An antibody Fv interface with a PIN domain-containing protein

The starting design was an antibody Fv set against a largely helical surface of a PIN domain-containing protein from Methanosarcinales. All structures and outcomes described here were computed, and none was measured.

Target sequence: MKKDLSAYPGVVVDTGVWIEYFLETTLGRKFKEKIVESRISIYISETVVSEIFYVFCRQKGFQEAKKKINMVLDGAEVIEGREIQMIAGKYKCERAISLSDCFTMAVSKSIGSPALFKEEEEILLEINKKAFDVELFFLENI

Starting Fv: VH: QVQLVQSGAEVKKPGESVKVSCKASGYTFTNYLIHWVRQAPGQGLEWMGWIFPYSGKTQYNEKFKGRVTITADKSTSTAYMELSSLRSEDTAVYYCARLSNGENYWGQGTTVTVSS VL: DIQMTQSPSSLSASVGDRVTITCKASQNVFKYLAWYQQKPGKAPKLLISSASRLQSGVPSRFSGSGSGTDFTLTISSLQPEDFATYFCQQYDNDPYTFGQGTKVEIK

In silico complex, binder last:
């Protein structure tokens, strides 16, 4: 049976999804309607904070980056700690994905919530080679 | 249900090429790797390479580099493996397989015989 | 390339016996190890993935253990349909490599 993301009490959201949200793309509006406006709790890794900051800092400067981070933190909880860092390191040791993606996976593993990514070749290829031990959803498919 | 159906047996002479097809059904063809594995008579399994139809990316076993080409046709959900400059030691059963996510589906195998 | 060495190469056993097959990798493959069963004229059938994850439809008498370089497949009570050749396979890194096989024969 195909599981629906709405059946979970929370979701760990990767940077690419937030970028779609702030750029108000078709996928970003989908995230808003299905997740942000729902009762689902939103979690992020500490690296997502840094990534959102530098993306918007490069586009429009420090004040815009701070504004975007404040908007994220108003609706999402940062999950961090030594356990997360060590789980992310273990994933990076074994997997051909970015360290930031490993942090999102580590949060998902630690709290038992599914992870939500934007579809990209690197992640799709890795799950084909080596299945992950956490539930994964792609924004394109929710 | 997932199925991989391969083309029929081939008899070839040394120096020729062979192209084996693998038609996939029952799943989203582009989302999964297709592997090619061969088995010589009375011997173990030997991985030849894979293709990811999503992007067309391939990876080959270095043993076969320069002689093997793996392709995919999204419109027909069909993968192909071509082995060139055939030698008698290439006589084997050739399998296509989906070996991802703890789910394995194998084609029925294609016997390629290389004899002079 | 990662070499996969199985022991024994063959064994004879009776129905009801406990059978143990080992597989040694030449370098760390973490848990990315699969076990296959193959009968003559047939494609391999996956039994175990991730070293110990039993596949759907595979009888519970099959189990796998190990990580890193040393792995074990166990058949707790051999049945008539279990006489076959068993292969381990690492999928940690390219090229994927298989053990040479262990033939389980009737005693």

Binder residues carry the prefix H: (heavy chain) or L: (light chain), and unprefixed residues belong to the target. Numbering is sequential along each chain.

H:Leu33, H:Trp50, H:Phe52 and H:Tyr54 covered the helix bearing Glu121, Leu124, Leu125, Asn128 and Lys129. The light chain gathered around Lys130 and reached across to Cys93, Glu94 and Arg95. Each mutant was compared with the parent sequence, meaning the best design at that point.

The first mutant combined H:F52A and H:Y54D. Both original rings lay against Glu121 and Leu124, and H:Phe52 also met Leu125. The mutant was predicted to underperform the parent sequence by a wide margin and was dropped. No reliable pose emerged. It had probably lost hydrophobic cover for the leucines while bringing a negative charge near Glu121.

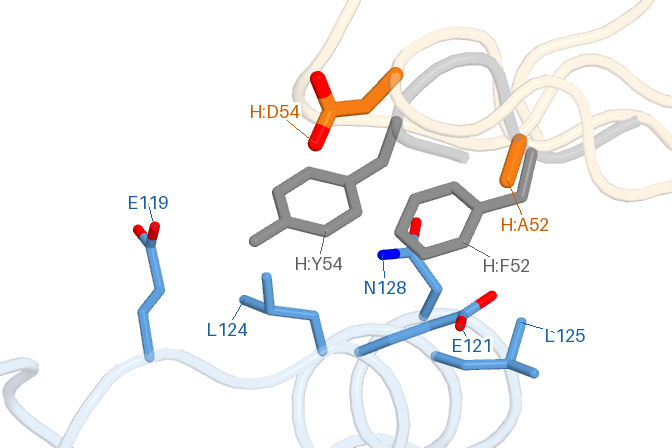
H:F52A and H:Y54D overlaid on the parent pose near Glu121, Leu124 and Leu125, with old side chains gray, new ones orange and target residues blue. Each close-up shows one of several predicted models, with close polar atoms joined by dashes; the text goes by what most predictions agree on, which may be fewer bonds.

The next mutant carried H:Y54F, H:S55I, L:Y32N and L:D94R. Beside H:Tyr54, H:Ser55 had hydrogen-bonded to Glu121. L:Tyr32 had hydrogen-bonded to Glu94 and Arg95 and rested against Glu94 and Lys130, while L:Asp94 grazed Lys129. This variant was a far weaker predicted binder and was discarded. It could not be placed with confidence, although losing the serine hydroxyl and the light-chain ring were plausible causes.

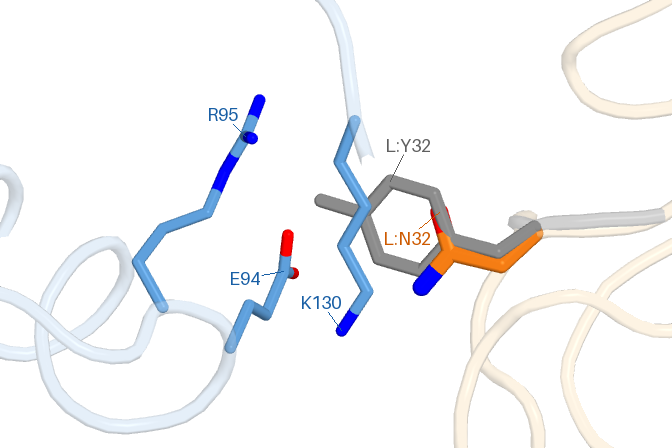
L:Y32N overlaid on the parent pose beside Glu94, Arg95 and Lys130.

H:N31K changed a CDR-H1 residue whose contact was a backbone hydrogen bond with Asn128. By the model's reckoning, the mutant was a stronger binder, and it became the parent sequence. The lysine kept that bond and added a salt bridge to Glu119 and a hydrogen bond to Asn141, although H:Lys57 lost its packing against Leu125. Its length and positive charge apparently let it engage an acidic edge of the site.

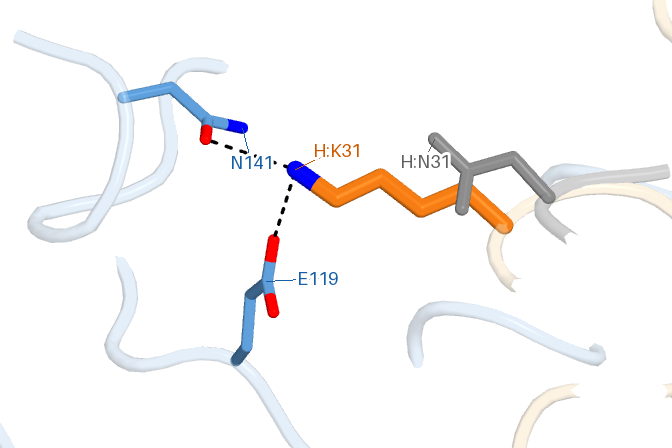
H:N31K with Glu119 and Asn141.

L:Y32D put an acid in place of the ring lying among Glu94, Arg95 and Lys130. In its presence, modelled binding appeared diminished, so the tyrosine stayed. The aspartate formed a salt bridge with Lys130 but lost Glu94 and Arg95, and other binder residues lost packing against Cys93, Lys129 and Ala131. A charge pair seemed a poor substitute for a broad ring.

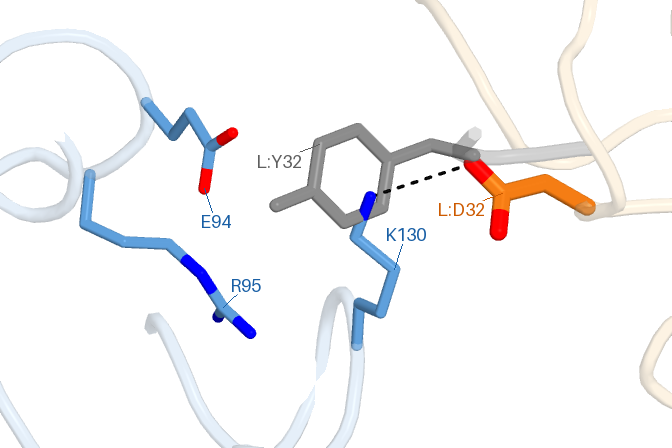
L:Y32D with Glu94, Arg95 and Lys130.

H:K31H, H:L33M, H:Y54F and H:L99H were introduced together. In the parent sequence, H:Lys31 paired with Glu119, H:Leu33 met Leu125 and Asn128, H:Tyr54 covered Glu121 and Leu124, and H:Leu99 brushed Asn128. Following these mutations, the computed complex was much less stable, and none was kept. The methionine and phenylalanine preserved their predecessors' contacts. H:His31 hydrogen-bonded to Glu119 but lacked the salt bridge and the bond to Asn141, and the light chain lost contacts with Cys93 and Glu94. Either loss may have contributed.

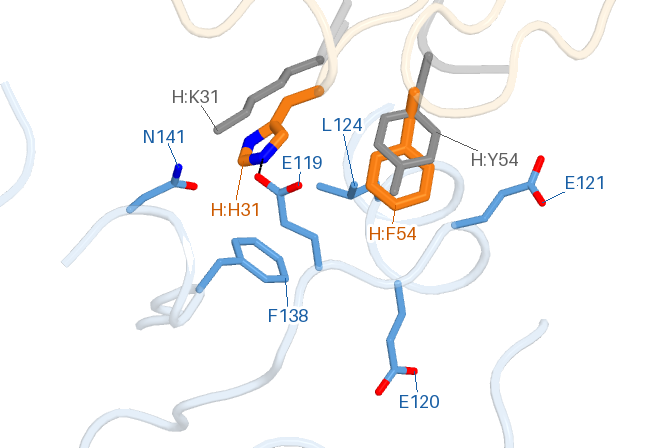
H:K31H and H:Y54F near Glu119, Glu121, Leu124 and Asn141.

L:Y32W enlarged the ring that had hydrogen-bonded to Glu94 and Arg95. In predicted binding the mutant roughly matched the parent sequence, which was retained. The tryptophan made neither hydrogen bond but lay against Glu94, Arg95 and Lys130, suggesting that aromatic packing could compensate for those bonds.

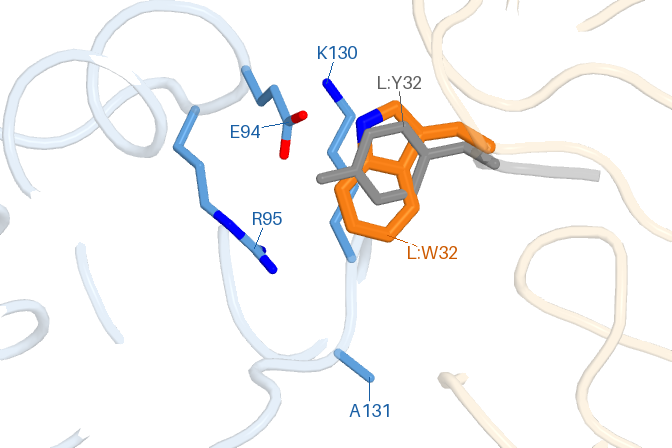
L:Y32W among Glu94, Arg95, Lys130 and Ala131.

L:F30N and L:D92E altered, respectively, a ring resting on Cys93 and Glu94 and an acid paired with Lys130. The variant was predicted to be about as effective a binder as the parent sequence and was not adopted. L:Glu92 preserved the salt bridge and backbone hydrogen bond to Lys130, whereas L:Asn30 made no lasting contact. L:Tyr32 left Glu94 and gained a hydrogen bond to the Ala131 backbone. The phenylalanine therefore seemed dispensable in this setting.

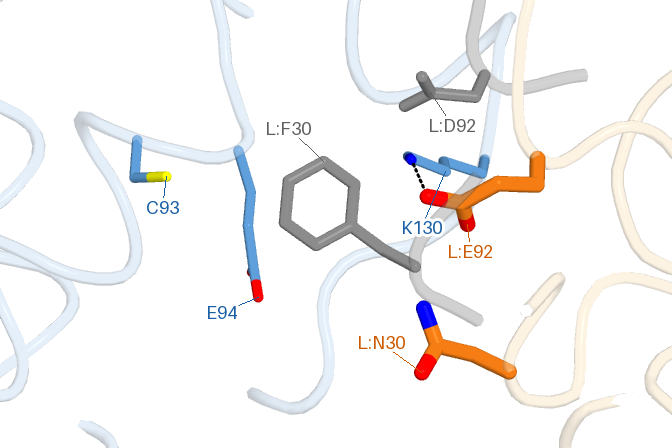
L:F30N and L:D92E with Cys93, Glu94 and Lys130.

H:S100N and L:D94E changed both CDR3 loops. H:Ser100 had rested against Asn128, and L:Asp94 had no persistent contact. The model judged this mutant the stronger binder, and both mutations were carried forward. L:Glu94 formed a salt bridge with Lys129, while H:Asn100 only skimmed the stretch from Ile127 to Ala131. The glutamate's extra methylene may have brought its charge within reach, but neither mutation was tested alone.

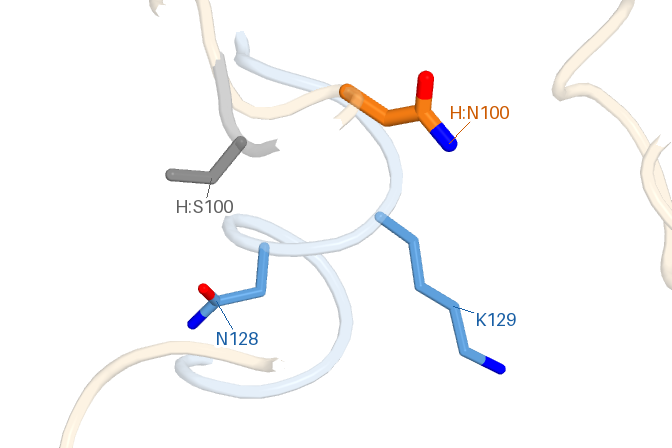
H:S100N near Asn128 and Lys129, with the earlier binder overlaid on the new pose.

H:Y32N and H:K57Y replaced a tyrosine that grazed Asn128 and a lysine that, in this parent sequence, lay against Leu125. With both present, predicted binding appeared reduced, and the pair was set aside. H:Asn32 still grazed Asn128, and H:Tyr57 only brushed Glu121 and Leu125. Looser cover of Leu125 was a possible cause, though these small contact changes explained little.

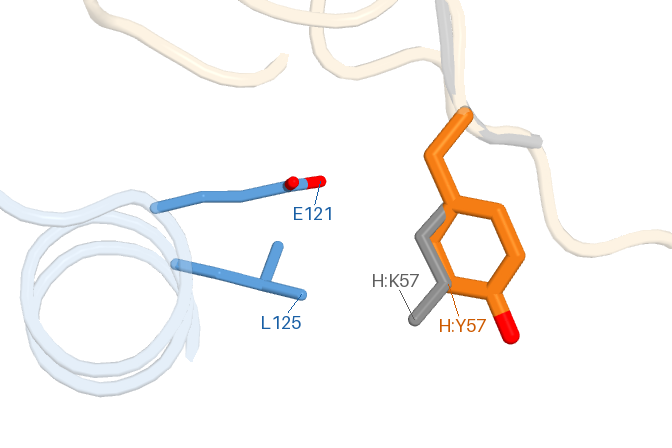
H:K57Y beside Glu121 and Leu125.

Another mutant combined H:N104D, L:Y32W, L:L54R and L:Y91H. Both tyrosines had lain against Lys130, with L:Tyr32 also engaging Glu94, while H:Asn104 and L:Leu54 had no regular target partner. After these mutations the complex was predicted to be more stable, and all four entered the parent sequence. L:His91 hydrogen-bonded to the Lys129 backbone, L:Trp32 bonded to Glu94 and lay against Arg95 and Lys130, and H:Asn100 settled onto Lys129. H:Asp104 and L:Arg54 made no lasting contact. Because tryptophan alone had been neutral earlier, the histidine's bond was a plausible contributor, although its effect was not isolated.

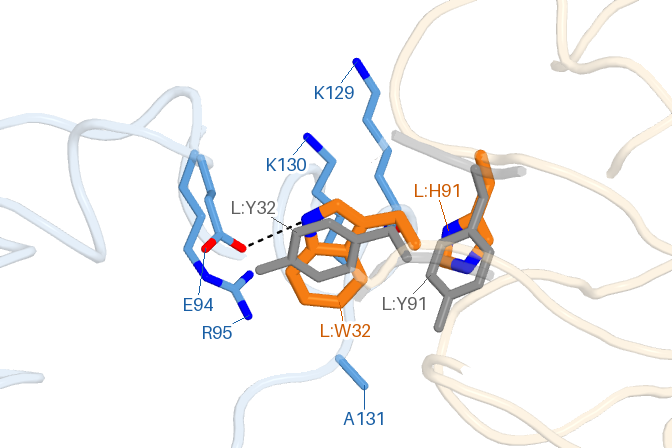
L:Y32W and L:Y91H with Glu94, Arg95, Lys129 and Lys130.

H:L33I altered the leucine on Leu125 and Asn128, and the accompanying L:W32Y reverted the ring beside Glu94, Arg95 and Lys130. The mutant's computed performance was about level with that of the parent sequence, which stood. The isoleucine reproduced the leucine's contacts, and the tyrosine hydrogen-bonded to Glu94 and Arg95 while still meeting Lys130. Both sites appeared to tolerate conservative exchange.

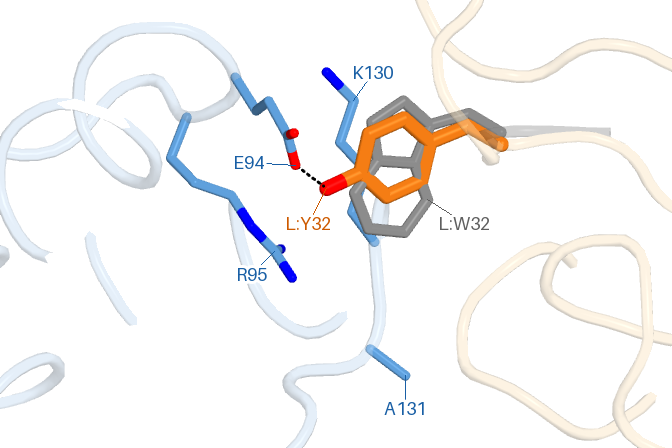
L:W32Y among Glu94, Arg95, Lys130 and Ala131.

H:F52H, H:Y54N and H:S55T changed the CDR-H2 residues over Glu121, Leu124 and Leu125, and came with L:Y96W at a tyrosine lightly touching Lys129. This variant was expected to be a far weaker binder and was rejected. Its binding position was uncertain, so no new contacts could be assigned. As in the first mutant, smaller or more polar side chains probably suited the leucine patch poorly.

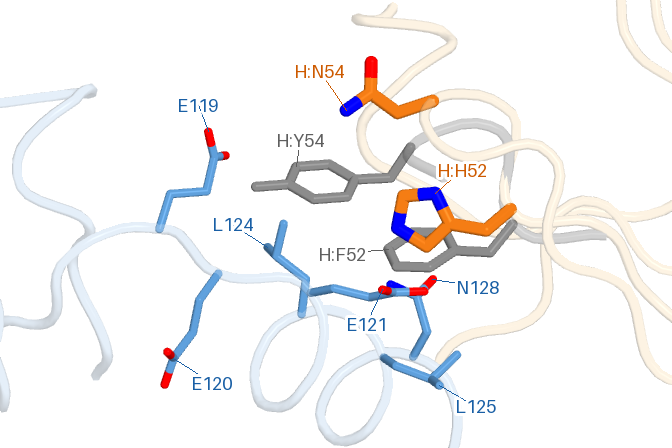
H:F52H and H:Y54N overlaid on the parent pose near Glu121, Leu124 and Leu125.

H:L99E and H:N100D placed adjacent acids in CDR-H3, where the leucine had skimmed Asn128 and the asparagine had leaned on Lys129. By the model's estimate, the mutant bound far more weakly, and it was not kept. There was no dependable pose to explain this. Despite the nearby target lysines, partly burying two carboxylates may have cost more in lost hydration than charge pairing could repay.

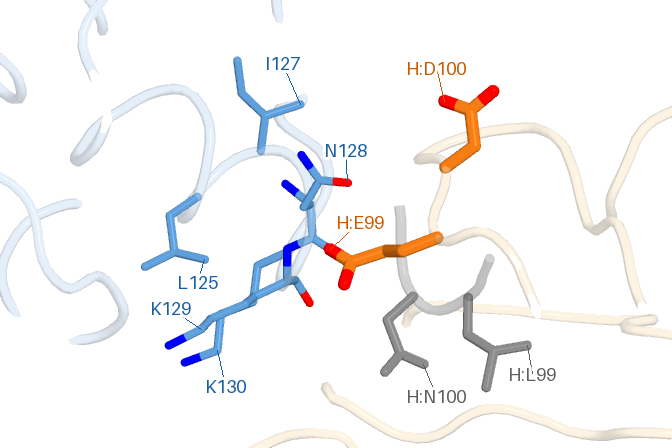
H:L99E and H:N100D overlaid on the parent pose near Asn128, Lys129 and Lys130.

L:W32D replaced the indole that bonded to Glu94 and covered Arg95 and Lys130. With this mutation, computed binding appeared greatly diminished, and the tryptophan was retained. The aspartate again paired with Lys130 while giving up Glu94 and Arg95. L:Phe30 lost Cys93, and the CDR-H3 contacts shifted. This single mutation strengthened the inference that the site favored aromatic bulk over a short acid.

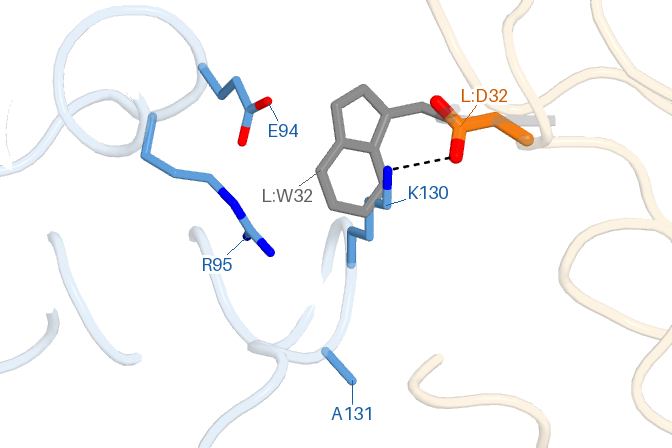
L:W32D with Glu94, Arg95, Lys130 and Ala131.

H:Y54L, H:K57W, H:L99P and L:Y96H were tested together. H:Tyr54 had covered Glu121 and Leu124, while the others made glancing contacts: H:Lys57 with Glu121 and Leu125, H:Leu99 with Asn128, and L:Tyr96 with Lys129. The resulting complex was modelled as far less stable, and the parent sequence was kept. H:Trp57 lay against Leu125, but H:Leu54 no longer reached Leu124, and H:Pro99 and L:His96 had no lasting contact. H:Ser55 lost its bond to Glu121, and H:Asn100 and H:Asn101 lost their packing. Proline may have distorted CDR-H3, compounding the loss of the CDR-H2 tyrosine.

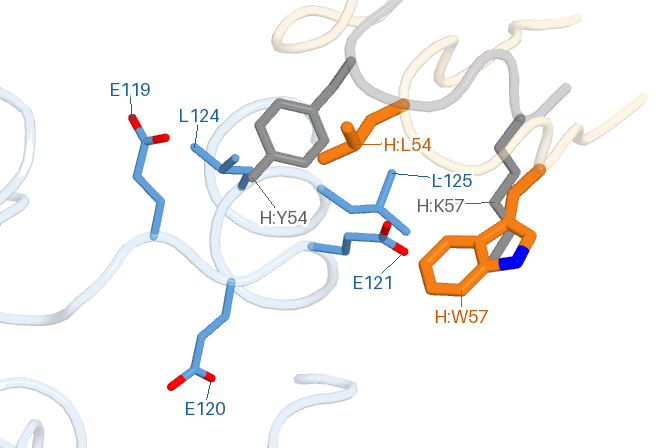
H:Y54L and H:K57W near Glu121, Leu124 and Leu125.

The best design overall thus carried H:N31K, H:S100N, H:N104D, L:Y32W, L:L54R, L:Y91H and L:D94E. It was predicted to bind far better than the starting design, with a confidently modelled interface.

Final Fv: VH: QVQLVQSGAEVKKPGESVKVSCKASGYTFTKYLIHWVRQAPGQGLEWMGWIFPYSGKTQYNEKFKGRVTITADKSTSTAYMELSSLRSEDTAVYYCARLNNGEDYWGQGTTVTVSS VL: DIQMTQSPSSLSASVGDRVTITCKASQNVFKWLAWYQQKPGKAPKLLISSASRRQSGVPSRFSGSGSGTDFTLTISSLQPEDFATYFCQQHDNEPYTFGQGTKVEIK

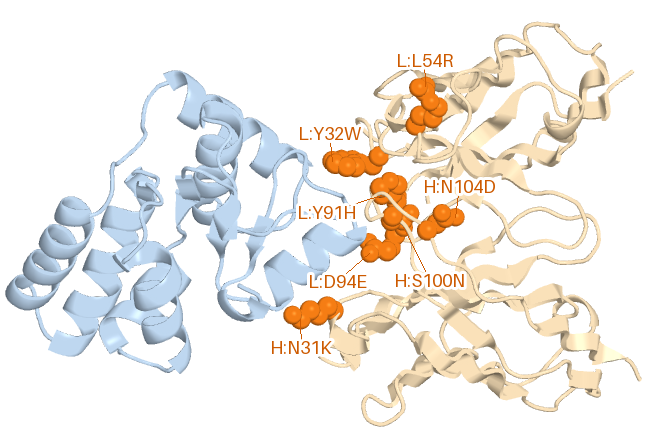
The final complex, with the target pale blue, the binder pale orange and side chains that differ from the start shown as orange spheres.

Taken together, the predictions favored a hydrophobic center over Leu124 and Leu125, built from aromatic H:Trp50, H:Phe52 and H:Tyr54 and from H:Leu33 or an isoleucine, with H:Ser55 bonding to Glu121. Around it they favored complementary charges of sufficient reach: H:Lys31 for Glu119, L:Glu94 for Lys129, and L:Asp92 or a glutamate for Lys130. They also favored L:Trp32 or L:Tyr32 among Glu94, Arg95 and Lys130, and the best design had polar H:Asn100 and L:His91 beside Lys129. The clearest change to avoid was aspartate in place of that light-chain ring. On evidence from combined mutations only, the predictions also disfavored small or polar replacements for H:Phe52 and H:Tyr54, and paired acids or proline in CDR-H3.